The binder covers a face of β-strands and neighboring loops on a DUF2188 domain-containing protein from Alphaproteobacteria, where isoleucines and a tryptophan lie among charged side chains. The binder is an antibody Fv, numbered sequentially along each chain. Every structure and outcome here is a computed view of the interface, not a laboratory measurement.

Target: MTTAIFIVIFARKKWWIDLNGKTKGPFVTMDGAQQEAVALASGFAKDGRRAEVQVAEPGEKRRIVYQSSDIGMLGRAAALTNH

Starting design: VH: QVQLQQSGPRLVRPSQTLSLTCAISGDSITNIAYGWNWIRQSPSRGLEWLGYTYYDDKWNNDYAVSVKSRITVNPDTSRNQFTLQLNSVTPEDTALYYCARGGVTGSFDYWGQGTLVTVSS VL: QSALTQPASVSGSPGQSITISCTGTSSALGYYNSVSWYQQHPDKAPKVLLYYDDIRPSGVSSRFSGSKSGNTASLTISGLQAEDQADYHCSSLLTGSIRVFGGGTKLTVL

The predicted pose of the binder on its target:
């Protein structure tokens, strides 16, 4: 059972979302890309698939900002509102 | 569903220009999310990234330092293809040449079938 | 003259786990460099196994995993199978969109 991992990435002066090596974008802001990635990942989770969103800021450790498997989708979505 | 189909001559004489073409199906060469790469492989050097072209409001290129003075990667939007030109070749340019699509992660998800190019007199 | 150093060969028996290393300088394979791994069977183009250090694309077995610590990235293959016998290449994305590859590792399954 493979978790779908979305990565929000900064490249070529823009933000992008990667899933399984396939790229979506561009996005002007990190928050915009992140919100879209969480929406996509939440859709996966509603279909019974495990999903995760990570953010890879330049100069920062890659971090998880959404997981369908940790605390239910509603609780995780609420935790992301402070960004 | 994305396919990269290579074509071009397999034998090139020293000092001439090596030219290869990569035709794209299942994607557009102007897809801003991807770049269009040339990579070669030889027994002595293994895999070696040569350079790429990508579209972001205009066509852009980056090339490996080792070939930067001799290489050009050109897009052809009307044919949905891109070419490699490598000038002033020597026998050290003998290799199996691949084209490949690369995303912003730096990985290459689709590769051409490969073209073995021999540089000899 | 690869910018990244891999062992020339490794071997293992069916069912075992093996690890292939990929080492570079801090500018070639550091914390901020994105590492990819490729499997290549004879007479075939490489196939991506991992990207961004440890992310598997769709369709790649969970037997393949990656890690990065210091200036060394590692590919681990668990539960070795005969079809895992192939060449394995690491790649790093450097600043300025430059990509480099390791010299490759031939895996033999005995």
């Amino acid at each position: 059972m493979t978790t779908a991992i979305f990565i929000v990435i900064f490249a070529r002066k823009k933000w992008w979302i990667d899933l399984n090596g396939k790229t979506k974008g561009p996005f002007v802001t990190m928050d915009g890309a992140q919100q879209e990635a969480v929406a996509l990942a939440s859709g996966f989770a509603k279909d019974g698939r495990r999903a995760e969103v990570q953010v890879a800021e330049p100069g920062e450790k890659r971090r998880i900002v959404y997981q369908s498997s940790d605390i239910g989708m509603l609780g995780r979505a609420a935790a992301l509102t402070n960004h | 569903q994305v396919q990269l189909q290579q074509s071009g001559p397999r034998l090139v004489r020293p000092s001439q220009t090596l030219s290869l073409t990569c035709a794209i199906s299942g994607d557009s060469i102007t897809n801003i999310a991807y770049g269009w790469n040339w990579i070669r492989q030889s027994p002595s050097r293994g895999l070696e990234w040569l350079g790429y072209t990508y579209y972001d409001d205009k066509w852009n290129n980056d090339y490996a330092v080792s070939v930067k003075s001799r290489i050009t990667v050109n897009p052809d939007t009307s044919r949905n293809q891109f070419t490699l030109q490598l000038n002033s070749v020597t026998p050290e340019d003998t290799a199996l040449y691949y084209c490949a699509r690369g995303g912003v992660t730096g990985s290459f998800d689709y590769w051409g079938q490969g073209t073995l190019v021999t540089v000899s007199s | 003259q690869s910018a990244l150093t891999q062992p020339a060969s490794v071997s293992g028996s069916p069912g075992q786990s093996i690890t292939i290393s990929c080492t570079g300088t801090s500018s070639a394979l550091g914390y901020y460099n994105s590492v990819s791994w490729y499997q290549q069977h004879p007479d075939k183009a490489p196939k991506v196994l991992l990207y961004y250090d440890d992310i598997r694309p769709s369709g790649v077995s969970s037997r393949f995993s990656g890690s990065k610590s210091g200036n060394t990235a590692s590919l681990t293959i668990s539960g070795l199978q005969a079809e895992d016998q192939a060449d394995y290449h690491c790649s790093s994305l450097l600043t300025g969109s430059i990509r480099v590859f390791g010299g490759g590792t031939k895996l033999t399954v005995l």

Each variant is built on, and compared with, the best design so far, called the incumbent.

Relative to the start, heavy-chain Y54D and Y110E give a predicted binder of about equal strength. In CDR-H2, position 54 trades packing against target R12 for a salt bridge, while E110 in CDR-H3 pairs with target K22. The cost of taking these charges out of water may cancel their attraction.

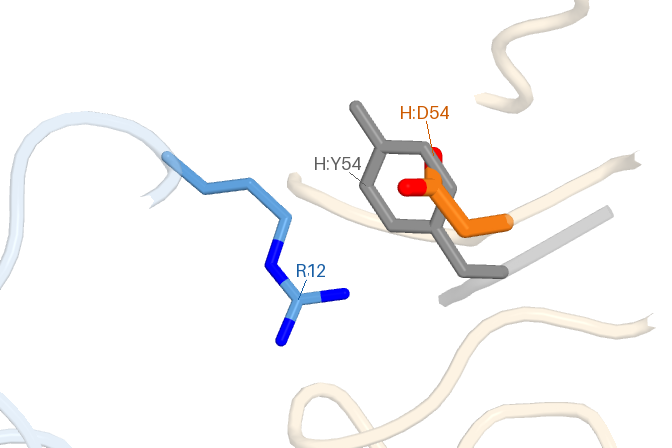
Heavy-chain Y54D beside target R12, with the old side chain gray, the new one orange and the target blue. Here and below, any dashes link polar atoms that lie close in one sampled model; a bond that most other predictions lack is treated as absent in the text.

Heavy-chain D56Y and V104A lower the predicted affinity. Y56 in CDR-H2 hydrogen-bonds to target K14 and touches target P26, but gives up the K14 salt bridge. In CDR-H3, valine rests against target A11, W16 and T23, whereas alanine reaches only W16. Either loss could be responsible.

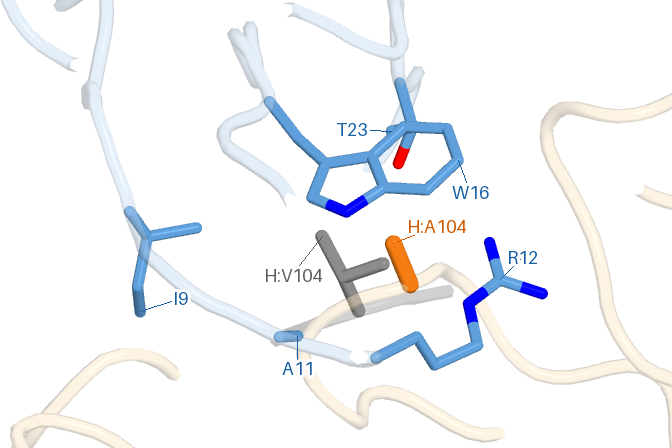
Heavy-chain V104A with target A11, W16 and T23.

Where heavy-chain A33L and V104W are made with light-chain R56Y, modelled affinity falls steeply. No reliable bound arrangement emerges, so the new contacts are unknown. Heavy-chain A33 and V104 both sit against target T23, and enlarging them together plausibly overcrowds that patch.

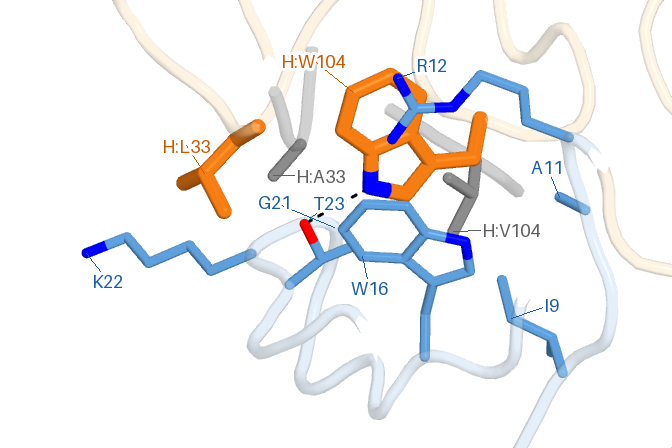
Heavy-chain V104W and A33L near target W16 and T23.

Given heavy-chain I32K and V104I, the binder is expected to bind much as before. Isoleucine keeps valine's contacts, suggesting room for a slightly larger branched side chain. Lysine in CDR-H1 loses the packing against target W16 and P26 and a backbone hydrogen bond to target R12, and the binder shifts position at no clear net cost.

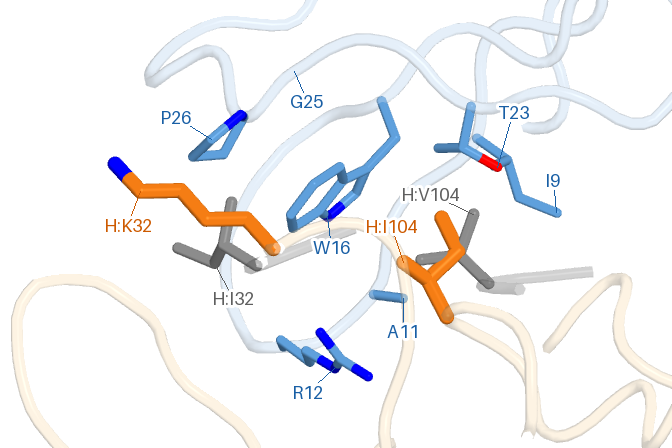
Heavy-chain V104I and I32K with target A11, W16, T23 and P26.

With light-chain D53V and I55R present, the binder's hold is predicted to tighten. In CDR-L2, I55 offers only nonpolar contact with target I5 and I7. Arginine still lies against I7, and adds a salt bridge to target D18 and hydrogen bonds to the I5 and D18 backbones, despite the like charge of target R62 nearby. V53 only grazes R62, so arginine seems the likelier contributor, though neither mutation is tested alone. Both enter the incumbent.

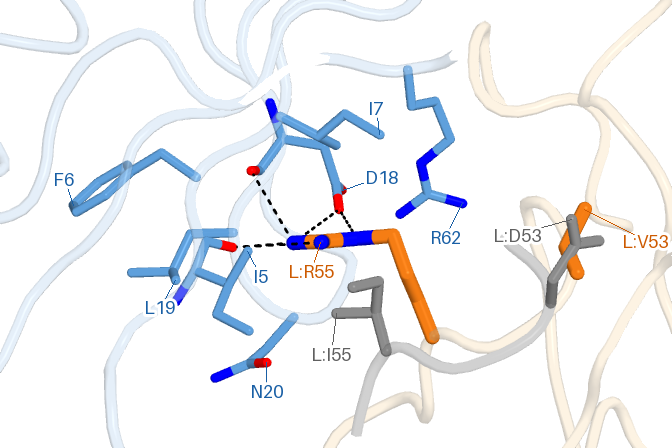
Light-chain I55R and D53V with target I5, I7, D18 and R62.

Under heavy-chain V104W and light-chain Y51H, computed affinity moves sharply downward, with no dependable pose. Tryptophan again replaces a compact residue beside target A11 and W16, consistent with crowding. But the light-chain framework also loses a tyrosine that hydrogen-bonds to target D18 and the G21 backbone, so the causes cannot be separated.

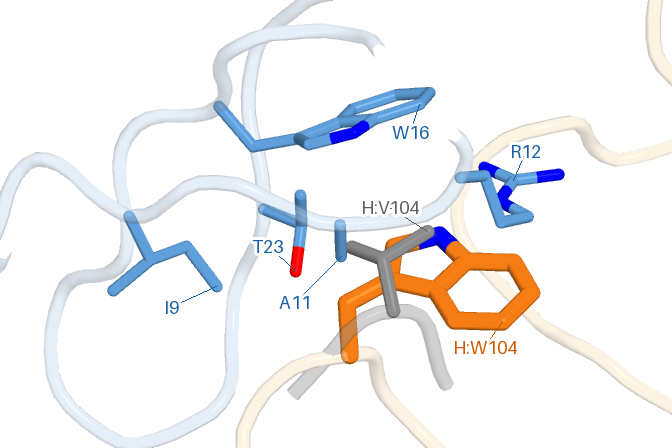
Heavy-chain V104W with target A11, R12 and W16.

Compared with the incumbent, light-chain Y52W and D54L make a far poorer predicted binder. Tryptophan still covers target I7 and I9, but the backbone hydrogen bond from position 52 to target R62 disappears, as does the salt bridge from position 54. CDR-L2 appears to need its polar grip on that arginine.

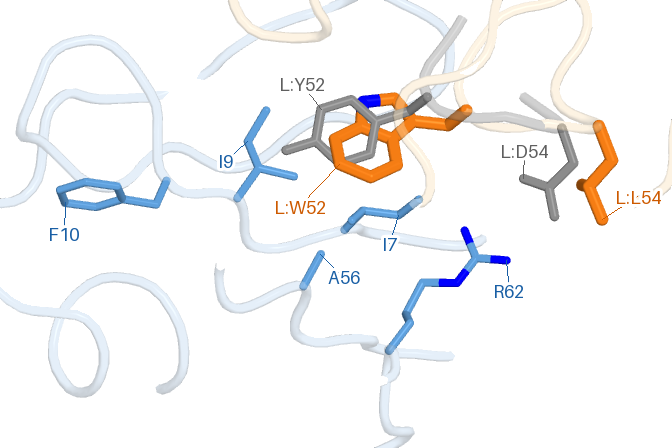
Light-chain Y52W and D54L with target I7, I9 and R62.

Heavy-chain T105M and light-chain Y31I reduce the expected affinity. Methionine extends CDR-H3 packing from target D18 to I7 and I9. Isoleucine in CDR-L1, however, loses the packing on target P58 and G59 and the backbone pairing with G59, and light-chain Y52 loses its hydrogen bond to target R62. The added nonpolar contact apparently cannot compensate.

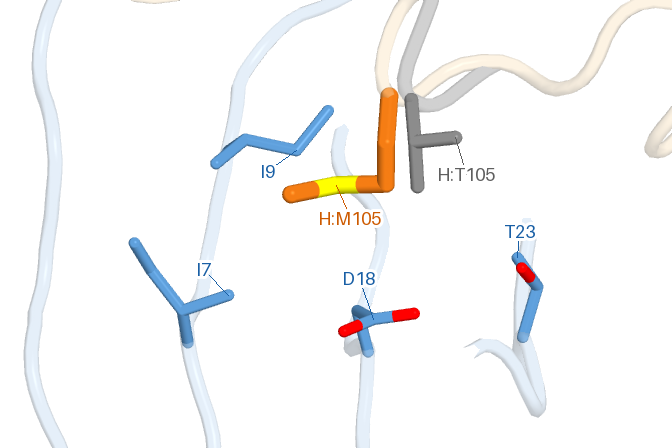
Heavy-chain T105M with target I7, I9 and D18.

Where heavy-chain I32M and light-chain Y31H are made, predicted affinity climbs. The contacts do not readily explain this: methionine leaves target W16 and P26, and histidine has no lasting partner. Heavy-chain A33 does gain a backbone hydrogen bond to target R12 and contact with target T23, so the loops may settle differently. Both mutations are carried forward.

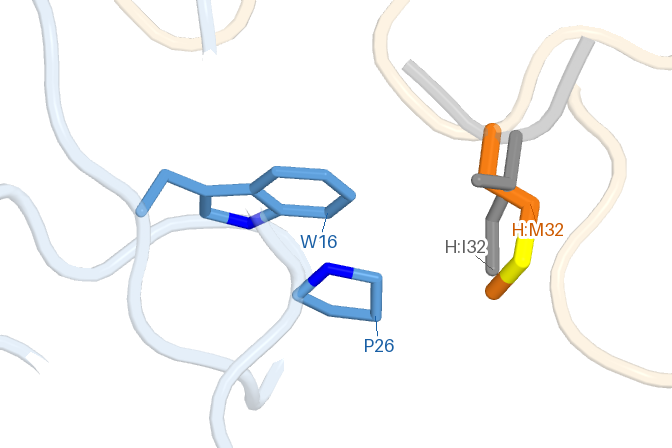
Heavy-chain I32M with target W16 and P26.

If the binder receives heavy-chain Y34D and light-chain H31Y, it is expected to bind about the same, and the incumbent stays. The restored tyrosine regains target P58 and G59. Heavy-chain D34 makes a backbone hydrogen bond to target R12 as its neighbor A33 loses one, which looks like an even exchange.

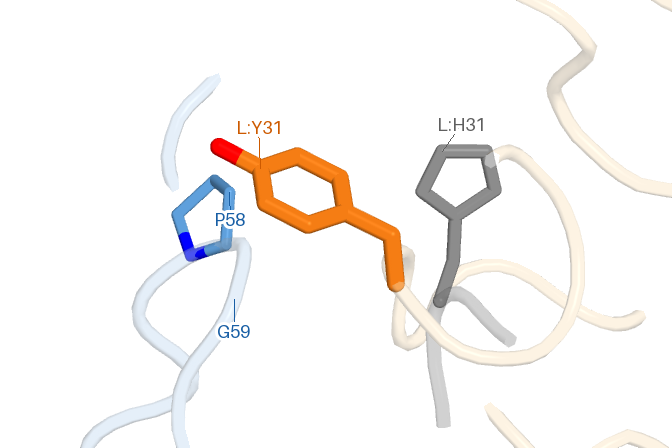
Light-chain H31Y with target P58 and G59.

With heavy-chain Y34D and D56E in place, the modelled hold loosens. The same hydrogen-bond exchange occurs at target R12, and the longer glutamate retains the salt bridge to target K14. Light-chain N33 loses a hydrogen bond to the target R62 backbone, but the contacts give no clear explanation.

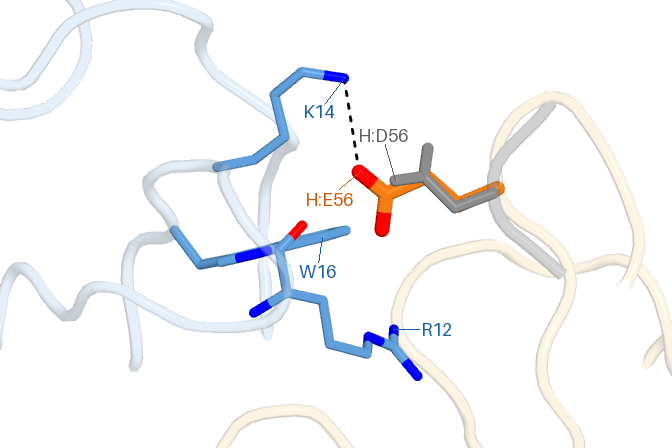
Heavy-chain D56E with target R12, K14 and W16.

Under heavy-chain Y52W and light-chain Y51N, predicted affinity moves downward. Tryptophan gains packing against target R12. Asparagine, though, keeps none of the tyrosine's packing or hydrogen bonds across target D18, N20 and G21. It is probably too short, suggesting that polarity without reach is of little use here.

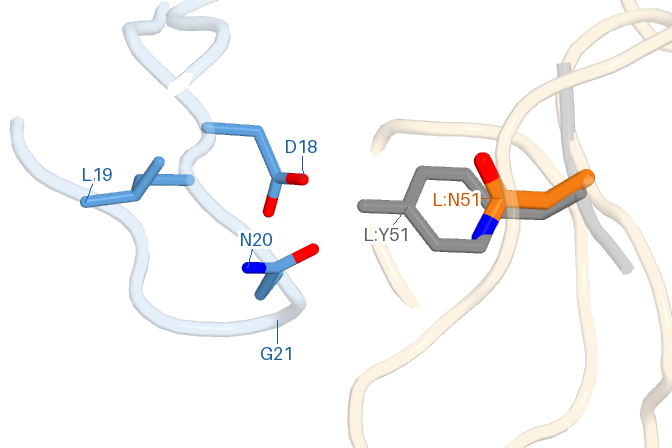
Light-chain Y51N with target D18, N20 and G21.

Against the incumbent, heavy-chain A33F and G35Y with light-chain R55L make a weaker predicted binder. Y35 engages target R12, but position 33 loses its backbone bond to R12, and heavy-chain D56 switches from target K14 to R12. Leucine keeps contact with target I7 but lacks arginine's polar tip. Either added bulk in CDR-H1 or the lost charge could matter.

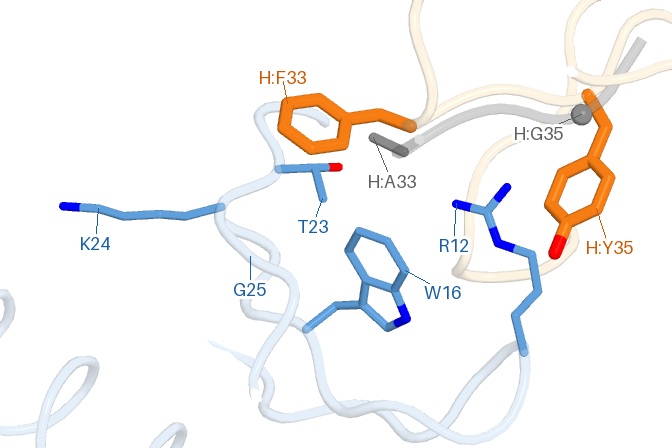
Heavy-chain A33F and G35Y with target R12, W16 and T23.

Light-chain G30W and Y51Q greatly lower the computed affinity. Position 30 has no persistent target contact before or after, while glutamine merely brushes target G21 and loses D18 and N20. Every replacement of light-chain Y51 accompanies a decline, which implicates the tyrosine, although other mutations are always present.

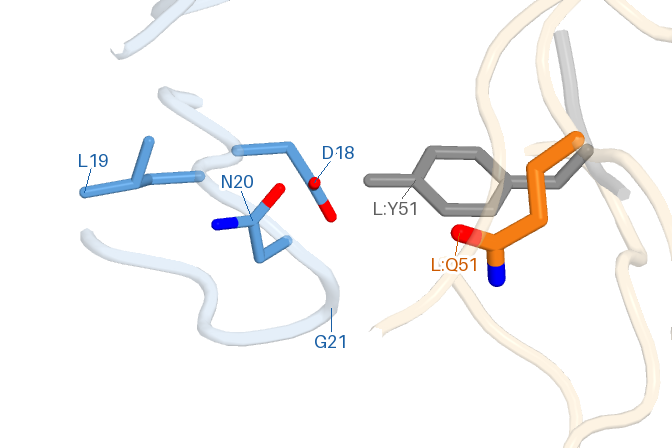
Light-chain Y51Q with target D18, N20 and G21.

Where heavy-chain M32I and D56E join light-chain N33D, predicted affinity is roughly preserved. Isoleucine returns to target W16 and P26, and glutamate pairs with both target R12 and K14. In CDR-L1, aspartate swaps hydrogen bonds to the target E60 and R62 backbones for an R62 salt bridge. Contacts lost by heavy-chain A33 and light-chain Y32 may offset these gains, and the incumbent stands.

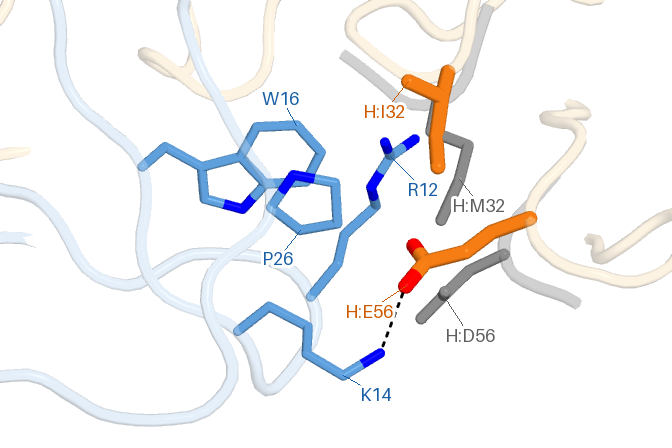
Heavy-chain M32I and D56E with target R12, K14, W16 and P26.

Given heavy-chain Y34D and D56E plus light-chain N33D, the binder is expected to bind better, and all three enter the incumbent. The heavy-chain pair alone fares worse, so N33D makes the difference in this background. Its salt bridge to target R62 is a plausible reason, along with light-chain H31 settling against target P58 and G59. The preceding variant has these contacts too without improving, so the benefit seems to depend on the accompanying mutations.

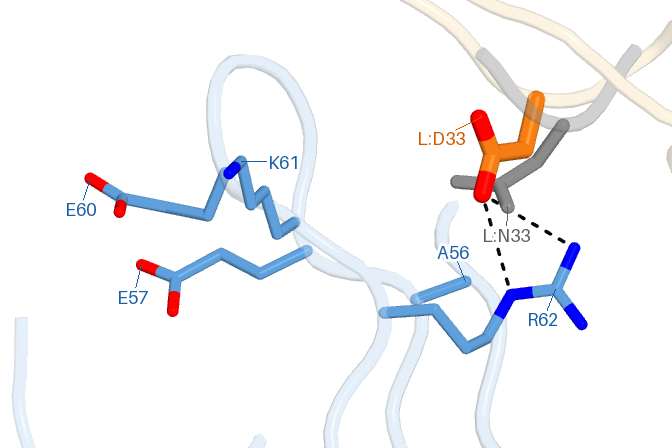
Light-chain N33D with target E60, K61 and R62.

With heavy-chain G103A and light-chain Y52F present, the predicted grip loosens. Phenylalanine preserves the tyrosine's contacts, and alanine makes no stable contact. Heavy-chain V104 loses target A11, however, and heavy-chain D34 loses its bond to target R12. Replacing a flexible glycine may distort CDR-H3, though the missing hydroxyl cannot be excluded as a cause.

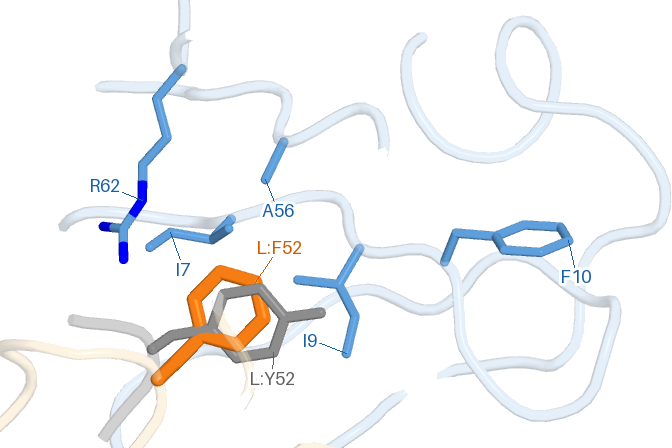
Light-chain Y52F with target I7, I9, A56 and R62.

Under heavy-chain Y52F and light-chain Y52L, modelled affinity hardly moves, and neither is kept. The heavy-chain tyrosine only skims target R12, so it has little to lose. Leucine rests on target I9 and D18 and retains the backbone hydrogen bond to target R62, suggesting that an aromatic ring is optional here.

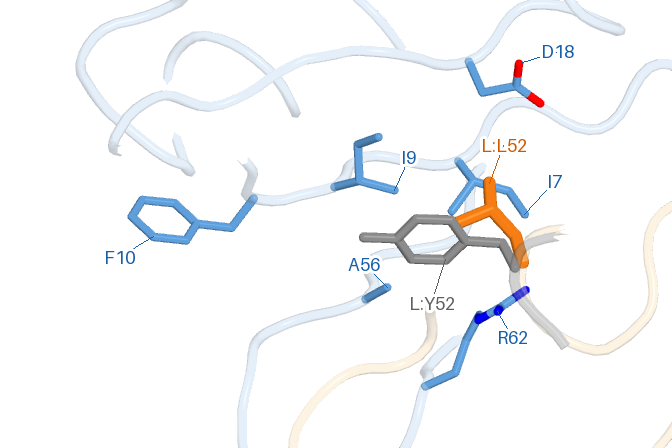
Light-chain Y52L with target I9, D18 and R62.

The best design overall carries heavy-chain I32M, Y34D and D56E with light-chain Y31H, N33D, D53V and I55R. It is predicted to bind far better than the start, through a confidently modelled interface.

Final design: VH: QVQLQQSGPRLVRPSQTLSLTCAISGDSITNMADGWNWIRQSPSRGLEWLGYTYYEDKWNNDYAVSVKSRITVNPDTSRNQFTLQLNSVTPEDTALYYCARGGVTGSFDYWGQGTLVTVSS VL: QSALTQPASVSGSPGQSITISCTGTSSALGHYDSVSWYQQHPDKAPKVLLYYVDRRPSGVSSRFSGSKSGNTASLTISGLQAEDQADYHCSSLLTGSIRVFGGGTKLTVL

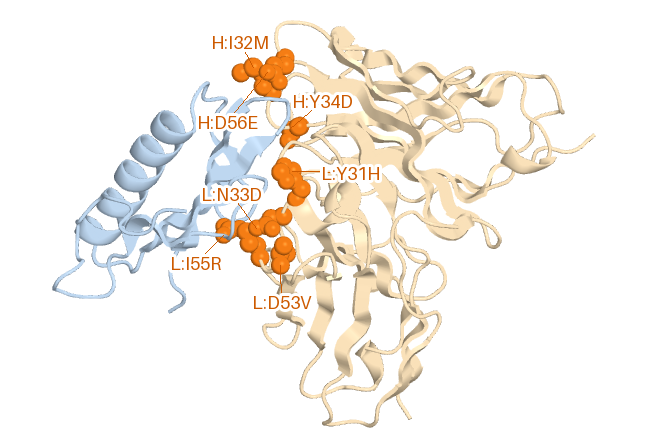
The final complex, with the target pale blue, the binder pale orange and side chains that differ from the start as orange spheres.

On the light chain, the predictions favor acidic residues at 33 and 54 around target R62, and a hydrophobic residue at 52 that covers target I9 while its backbone bonds to R62. They favor tyrosine at 51 and arginine at 55, both long enough to combine packing with polar bonds to target D18. Histidine or tyrosine at 31 suits the target's P58–G59 loop.

On the heavy chain, they favor valine or isoleucine at 104 against target A11, W16 and T23, with glycine kept at 103. An acidic residue at 56 meets target K14, and CDR-H1 offers its backbone to target R12, with small residues at 33 and 35.

The changes to avoid, judging from variants with several mutations, are tryptophan or alanine at heavy-chain 104, shorter polar residues at light-chain 51, and loss of the CDR-L2 bonds to target R62. An extra salt bridge or more packing does not by itself ensure better predicted binding.